# Shaping a nanobody against the sulfur relay protein TusB/DsrH

The target is TusB/DsrH from Acinetobacter: MSNSTLFLIQGDYSKAASLLTQLQQMATPQDQIVLMAESILLYAEPALESYTLYILKADTDVLPEVKSLPLNIIDYSEFSNLLLQHTRCISLK

The starting binder is a nanobody (VHH) of 121 residues: QVQLVESGGGMVQPGGSLRLSCAASGFTSDYIYSSWVRRAPGKGPEWVSYIIIPGGAIDYADSVKGRFTISRDNAKNTLYLQMNSLKPEDTALYYCARLRKSEGKVFHMIWGQGTQVTVSS

Folding the sequences together gives this model.
């Protein structure tokens, strides 16, 4: 269905600058992003404001307050649907 | 290169059982996501079940929970769907979809051709 790429961001928070730089070099405005693992701490980064952003629910324990924000928090079932909607995924870590 | 081939579909009466197989042609696979998806007549695709690796998460659509079981045999690169207590609403073309590592950091979703399951009274 979609020609967009799904980016899976799953690096340590200490790598935030590198991860965001890689994303900006590779992504187009139609690409979608899933934050996973420690990378959910990037949810408020200005560099991500122009993308459709998802946060994996299974990893939100590192930042419980994110659950009360108006964000796209997705479980594994919703993550599965995103994967099936994209022909290509890129993992940054 | 790598192809996914589904088999095991057929016609069965309500309450019956079928086991679907999805075999990959080739030795090795770096599948990090594997799923069964179905398309009923006149409807869009509906995910049925998935396995996500690493982590081993398995889940099912509510409509099949308790009746269907997903499994895999890593040595054979084969994904299975055991379908019990089949109902007419399970009639659909069943596809396997697997996310496999390509080059570098890229993964691609690979789909099989589908196998028809028909449950008729």
């Amino acid at each position: 269905m979609s020609n967009s790429t799904l980016f899976l961001i799953q690096g340590d928070y200490s790598k935030a600058a590198s991860l965001l730089t890689q994303l900006q070099q590779m992504a187009t405005p139609q690409d979608q992003i899933v934050l996973m693992a420690e990378s959910i701490l990037l949810y408020a980064e200005p560099a991500l404001e122009s993308y459709t952003l998802y946060i994996l629910k299974a990893d939100t324990d590192v930042l419980p307050e994110v659950k009360s924000l108006p964000l796209n928090i997705i479980d594994y079932s919703e993550f599965s649907n995103l994967l099936l909607q994209h022909t290509r995924c890129i993992s940054l870590k | 290169q790598v192809q996914l081939v589904e088999s095991g579909g057929g016609m069965v009466q309500p309450g019956g059982s079928l086991r679907l197989s999805c075999a990959a042609s080739g030795f090795t696979s770096d599948y990090i996501y594997s799923s069964w998806v179905r398309r009923a007549p006149g409807k869009g695709p509906e995910w049925v079940s998935y396995i996500i690796i690493p982590g081993g998460a398995i889940d099912y659509a509510d409509s099949v929970k308790g009746r269907f079981t997903i499994s895999r045999d890593n040595a054979k690169n084969t994904l299975y769907l055991q379908m019990n207590s089949l109902k007419p609403e399970d009639t659909a073309l069943y596809y396997c979809a697997r996310l496999r590592k390509s080059e570098g950091k890229v993964f691609h979703m690979i789909w099989g051709q589908g196998t028809q399951v028909t449950v008729s009274s």

The site has a helical part, where target Tyr76, Ser77, Phe79, Ser80, Leu83 and Leu84 mainly face the binder's CDR1 and CDR2 loops and framework. Beside it, a target strand running from Arg88 to Leu92 pairs with the backbone of CDR3. Residues are numbered sequentially along each chain, without an antibody scheme.

Every structure and every effect on binding described here is computed, not measured. Each trial alters the best design so far, called the template, and is compared with it.

## CDR3 beside the strand

Binder Val106 rests against target Arg88 and Ile90. How would you characterise the effect of V106L?

The predicted effect is unfavourable, so valine stays. The variant has no reliable bound structure, so contacts cannot explain the loss, though the longer leucine may fit less well.

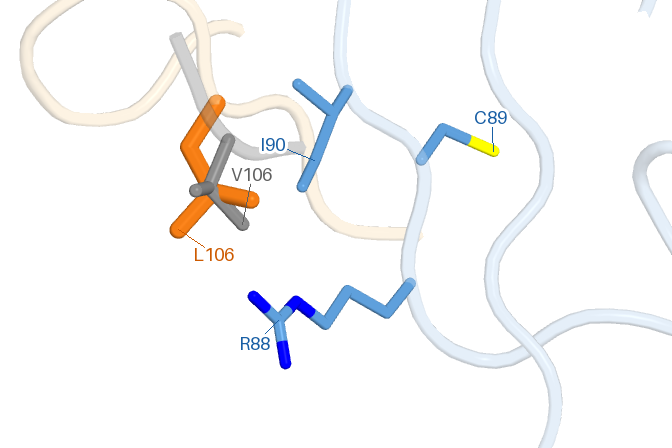
V106L beside target Arg88, Cys89 and Ile90, with the old side chain in gray, the new one in orange and target residues in blue. Each close-up shows one of several predicted models, with close polar atoms joined by dashes; the text counts only contacts that most of the models share.

## The tyrosines facing the helix

Binder Tyr33, in CDR1, hydrogen-bonds to target Ser80 and lies against it, Leu83 and Leu84. Binder Tyr50, in CDR2, covers target Tyr76, Ser77 and Ser80 and hydrogen-bonds to the Ser77 backbone. Is Y33V with Y50D a gain or a loss?

It is a predicted loss, and the template stands. The variant cannot be placed with certainty. Removing both rings probably uncovers the helix, but the blame cannot be divided between the changes.

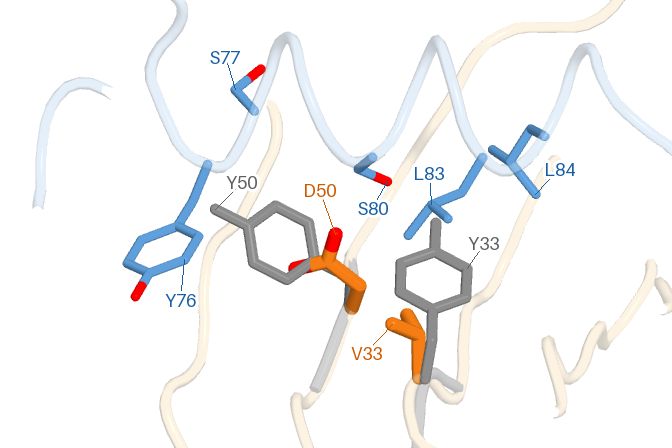
Y33V and Y50D laid onto the template's pose, with target Tyr76, Ser77, Ser80, Leu83 and Leu84.

Y33F keeps the ring but removes the hydroxyl, while S35Q lengthens a CDR1 residue that only grazes target Leu84. Is the pair expected to enhance or reduce affinity?

It is expected to reduce it, and neither change is kept. No dependable pose emerges. Losing the bond to target Ser80 could be responsible, as could crowding by the glutamine.

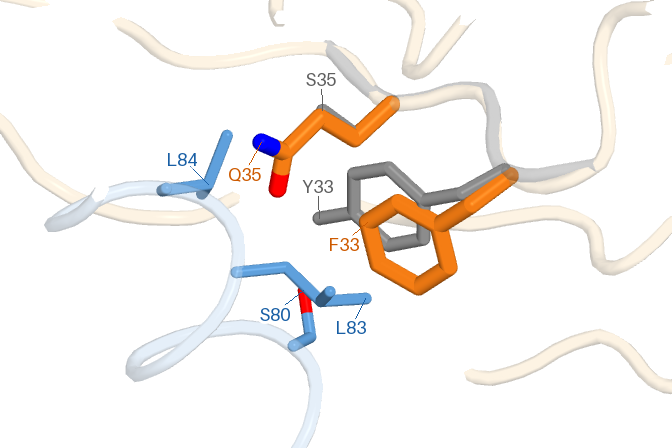
Y33F and S35Q overlaid on the template's pose, with target Ser80, Leu83 and Leu84.

## CDR3 near target Ile90

Binder Lys105 hydrogen-bonds to target Gln22, and its backbone pairs with that of target Ser91. Is K105I likely to hurt the interaction?

No, it is predicted to help, and the variant becomes the template. Ile105 keeps the backbone bond, gives up Gln22 and settles against target Ile90. A branched hydrocarbon probably suits this nonpolar neighbour better than a flexible, charged chain does.

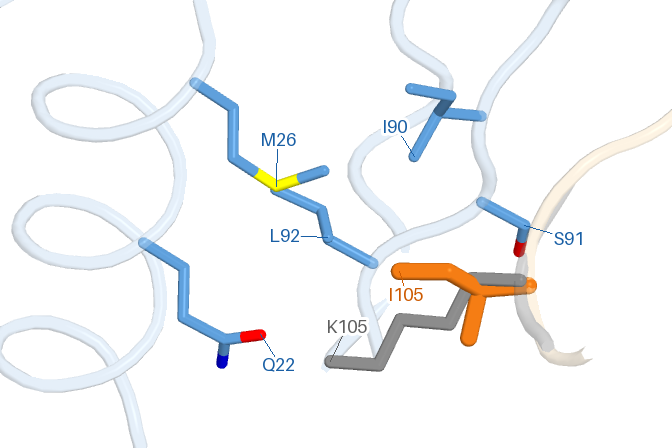
K105I among target Gln22, Met26, Ile90, Ser91 and Leu92.

## CDR2 around target Tyr76

Y50T puts a small hydroxyl-bearing residue in place of the binder ring that spans target Tyr76, Ser77 and Ser80. Is this variant worse than the template?

Yes, its computed binding is far worse, and Tyr50 stays. Its placement is uncertain, but threonine is presumably too short to cover the helix or reach the Ser77 backbone.

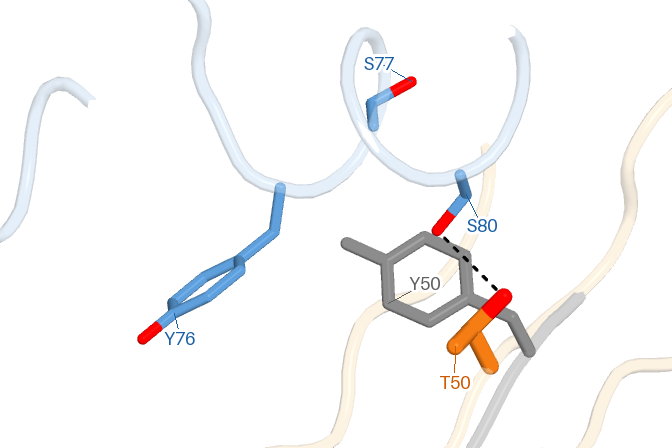
Y50T with target Tyr76, Ser77 and Ser80.

Binder Ala57, with only a methyl for a side chain, touches target Tyr76. Does A57H weaken the predicted binding?

No, it predicts a stronger binder, and the change joins the template. His57 both lies against Tyr76 and hydrogen-bonds to it. A small polar ring plausibly suits tyrosine, which offers an aromatic face as well as a hydroxyl.

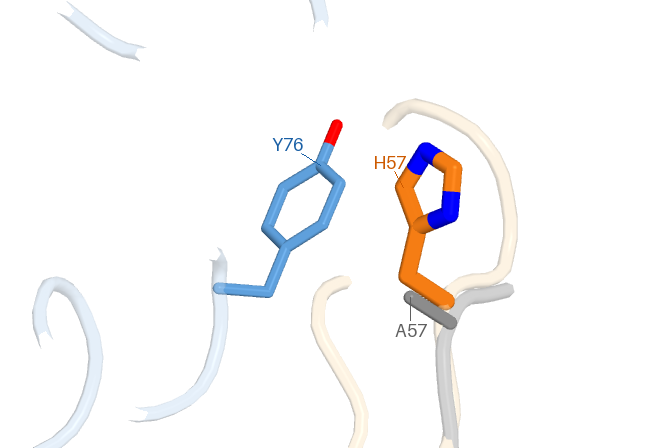
A57H next to target Tyr76.

Binder Pro54 makes no lasting contact with the target. What effect would you expect from P54I?

The modelled effect is favourable, and the change is carried forward. Ile54 reaches target Met36, although binder Val37 loses its packing against target Leu84, as does binder Phe107 against target Cys89. The new hydrophobic contact may outweigh those losses, and removing proline may also let the loop adjust.

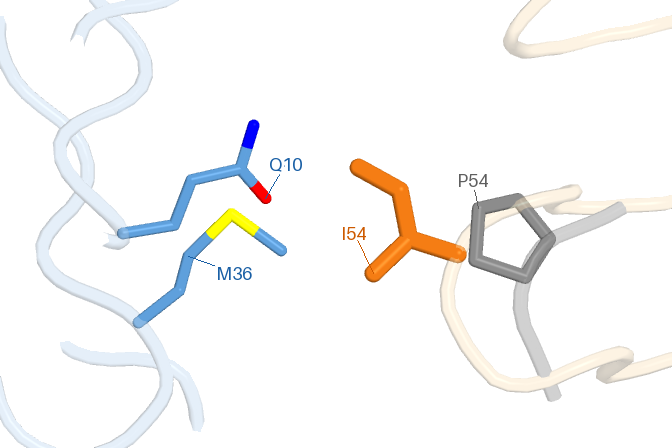
P54I with target Gln10 and Met36.

## The backbone pairing of CDR3

Binder Phe107 shares a backbone hydrogen bond with target Cys89 and leans on target Ser91. In your view, is F107Q a gain or a loss?

Seemingly a large loss, by the prediction, so Phe107 remains. Gln107 keeps the backbone bond but not the Ser91 contact. Binder Ile105 leaves target Met26 and Ile90, both of which it touches in the template, and its backbone bond to Ser91 passes to binder Gly104. Binder Lys101 also comes near target Lys93, a like charge. The ring therefore appears to hold the loop in register.

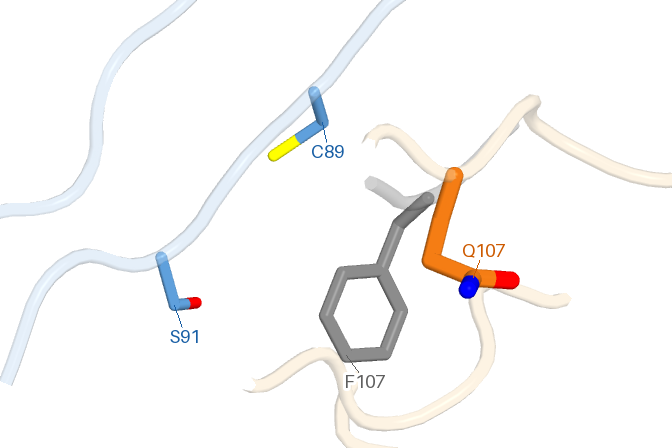
F107Q beside target Cys89 and Ser91.

## Across helix and strand

Y50L replaces the binder ring lying over target Tyr76, Ser77 and Ser80, and H108L replaces a CDR3 histidine resting on target Arg88. Are they together expected to raise or lower affinity?

They are expected to lower it, and both are dropped. Leu108 still meets Arg88, but Leu50 only brushes Tyr76 and Ser80. Binder Val37 and Trp47 gain contacts with target Leu84 and Ser77, respectively. The missing tyrosine is the likelier cause, given Y50T, though this trial does not isolate it.

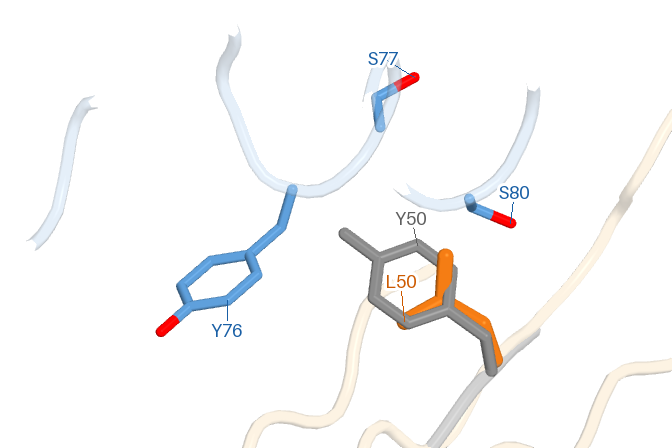
Y50L with target Tyr76, Ser77 and Ser80.

## CDR1 and its neighbours

Binder Ile32 makes only glancing contact with target Leu8. Is I32R likely to harm the interaction?

Yes, the prediction is that it does, and Ile32 stays. Arg32 sits near target Lys93, and binder Phe107 loses its contact with target Ser91. Repulsion between the positive charges is a reasonable explanation.

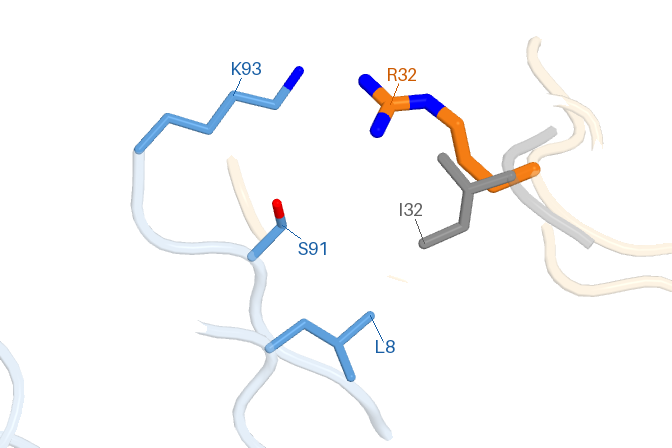
I32R with target Leu8, Ser91 and Lys93.

Y33H offers a smaller, polar ring where binder Tyr33 bonds to target Ser80 and covers Leu83 and Leu84. Does the variant fare worse than the template?

Yes, it is predicted to bind far worse and is set aside. His33 retains the hydrogen bond and the same neighbours, while binder Phe107 slips off target Ser91. These contacts hardly explain so large a drop, although histidine may shield the leucines less well.

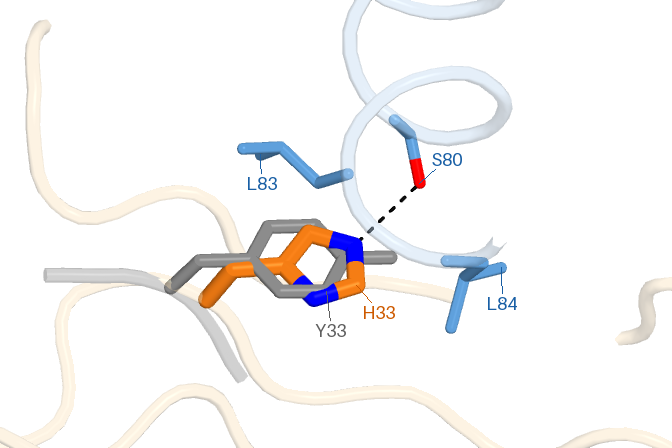
Y33H against target Ser80, Leu83 and Leu84.

Y33G removes the side chain from that same patch of helix altogether. Does it make for a weaker binder in the model?

Yes, modelled binding is far weaker, and the template is unchanged. There is no trustworthy pose to inspect, but glycine probably leaves a gap over the helix and loosens CDR1.

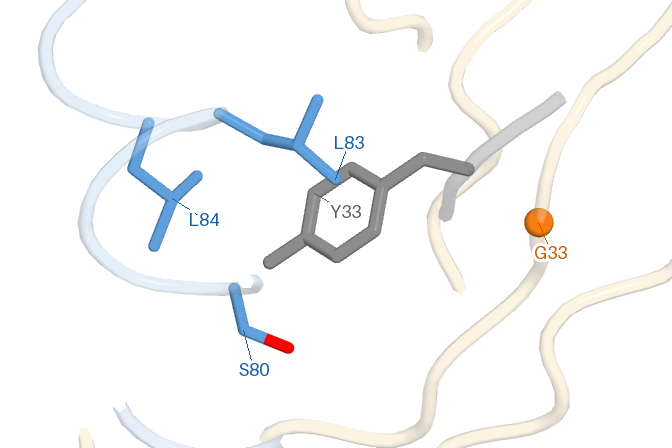
Y33G with target Ser80, Leu83 and Leu84.

## The strand and the adjoining helices

Binder Ile105 nestles against target Met26 and Ile90 while pairing with the Ser91 backbone. How would you judge I105L, a swap between isomers?

It is computed to be unfavourable, so isoleucine is retained. Leu105 preserves the backbone bond but loses the packing against Met26 and Ile90. Where the side chain branches seems to matter here, beyond simple hydrophobicity.

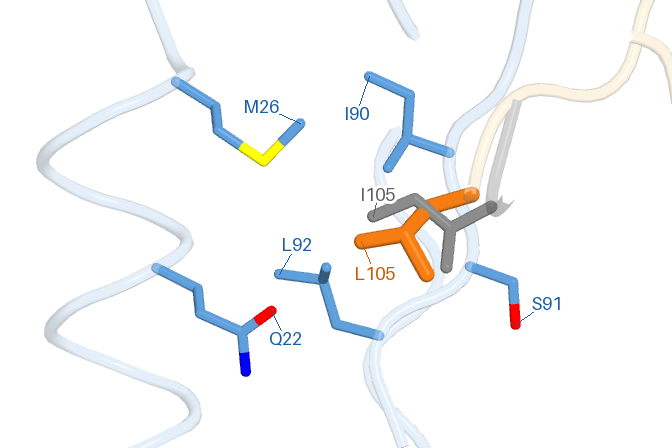
I105L among target Gln22, Met26, Ile90, Ser91 and Leu92.

Binder Tyr33 sits on target Ser80, Leu83 and Leu84, and binder Leu99, in CDR3, touches target Cys89. Would you call Y33R with L99D a gain or a loss?

The prediction is a heavy loss, and neither change survives. The bound arrangement is unresolved. Both changes bring charges to largely nonpolar surface, where shedding water is probably costly, but their separate shares are unknown.

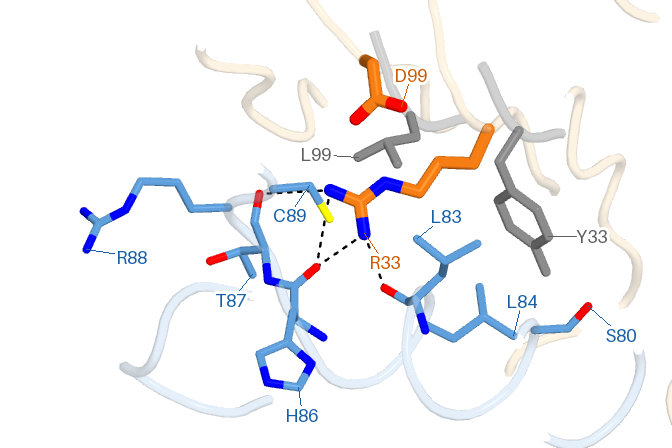
Y33R and L99D with target Ser80, Leu83, Leu84, His86, Thr87, Arg88 and Cys89.

## The CDR2 turn and CDR3

In the present template, binder His57 touches target Tyr76 without a steady hydrogen bond. Is H57F expected to enhance or reduce affinity?

It is expected to reduce it, so His57 stays. Phe57 also lies against Tyr76, and the contacts do not account for the difference. Histidine's advantage over both alanine and phenylalanine may come from its intermediate size or its polarity.

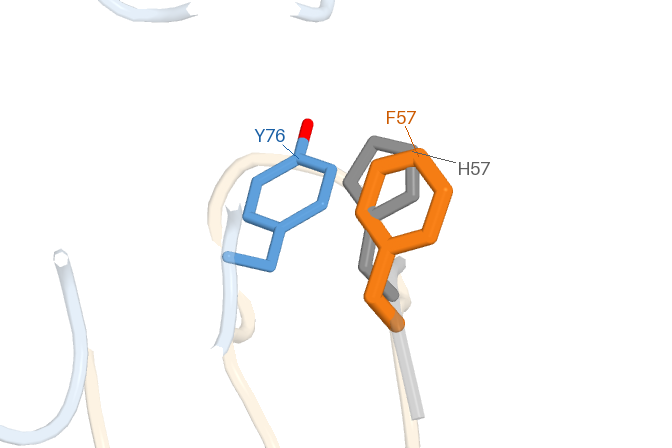
H57F next to target Tyr76.

Neither binder Gly55, in CDR2, nor binder Lys101, in CDR3, touches the target consistently. Is G55V with K101R likely to hurt the interaction?

No, the pair is predicted to help, and both changes enter the template. Val55 meets target Tyr76 and binder Ile54 gains contact with target Gln10, while Arg101 finds no stable partner. The added packing points to valine as the cause, but neither change is tested alone.

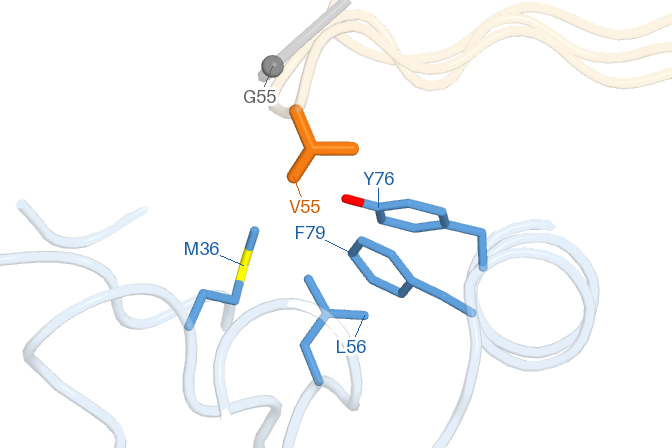
G55V with target Met36, Leu56, Tyr76 and Phe79.

Binder Ile52, in CDR2, contacts target Tyr76 and Phe79, and binder Ile105 contacts target Met26 and Ile90. Is a variant with I52L and I105L worse than the template?

No, its predicted binding is about equivalent, and the template is kept. Leu52 holds the same partners, Leu105 again retains only its backbone bond, and binder Ile54 gains contacts with target Leu8 and Phe79. I52L might offset a cost from I105L, although the template has also changed since I105L was tried alone.

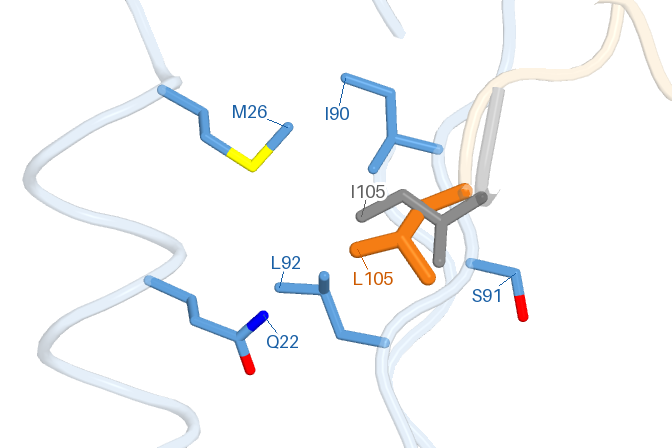
I105L with target Gln22, Met26, Ile90, Ser91 and Leu92.

## The whole interface

The best design carries P54I, G55V, A57H, K101R and K105I. It is predicted to bind far better than the starting design, and its interface is modelled with confidence.

Its sequence is: QVQLVESGGGMVQPGGSLRLSCAASGFTSDYIYSSWVRRAPGKGPEWVSYIIIIVGHIDYADSVKGRFTISRDNAKNTLYLQMNSLKPEDTALYYCARLRRSEGIVFHMIWGQGTQVTVSS

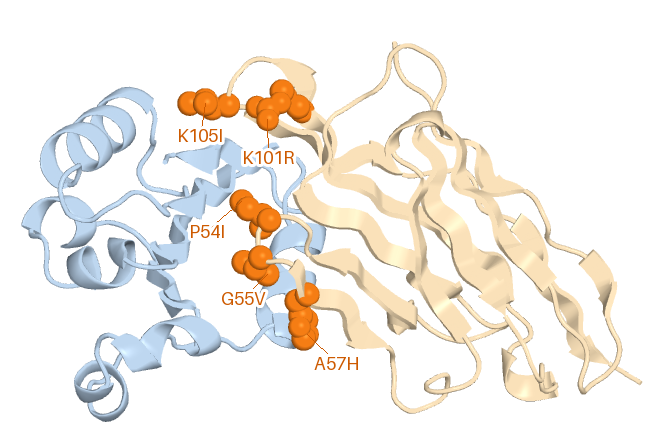
The final complex, with the target in pale blue, the binder in pale orange and side chains that differ from the start as orange spheres.

Over the target helix, the predictions favor tyrosine at binder positions 33 and 50, each combining broad packing with a hydrogen bond. Around target Tyr76, they favor a well-filled CDR2: histidine at 57, isoleucine at 54 and probably valine at 55, with isoleucine or perhaps leucine at 52.

Along the target strand, they favor a CDR3 that keeps its backbone pairing through binder positions 105, 107 and 109, with the β-branched Ile105 and Val106 against target Ile90 and phenylalanine at 107. They argue against shrinking either tyrosine, putting glutamine at 107, placing a positive charge near target Lys93 or introducing charges together at 33 and 99. Even leucine, substituted alone at 105 or 106, lowers predicted binding, so this surface appears to want the right shape as well as nonpolar chemistry.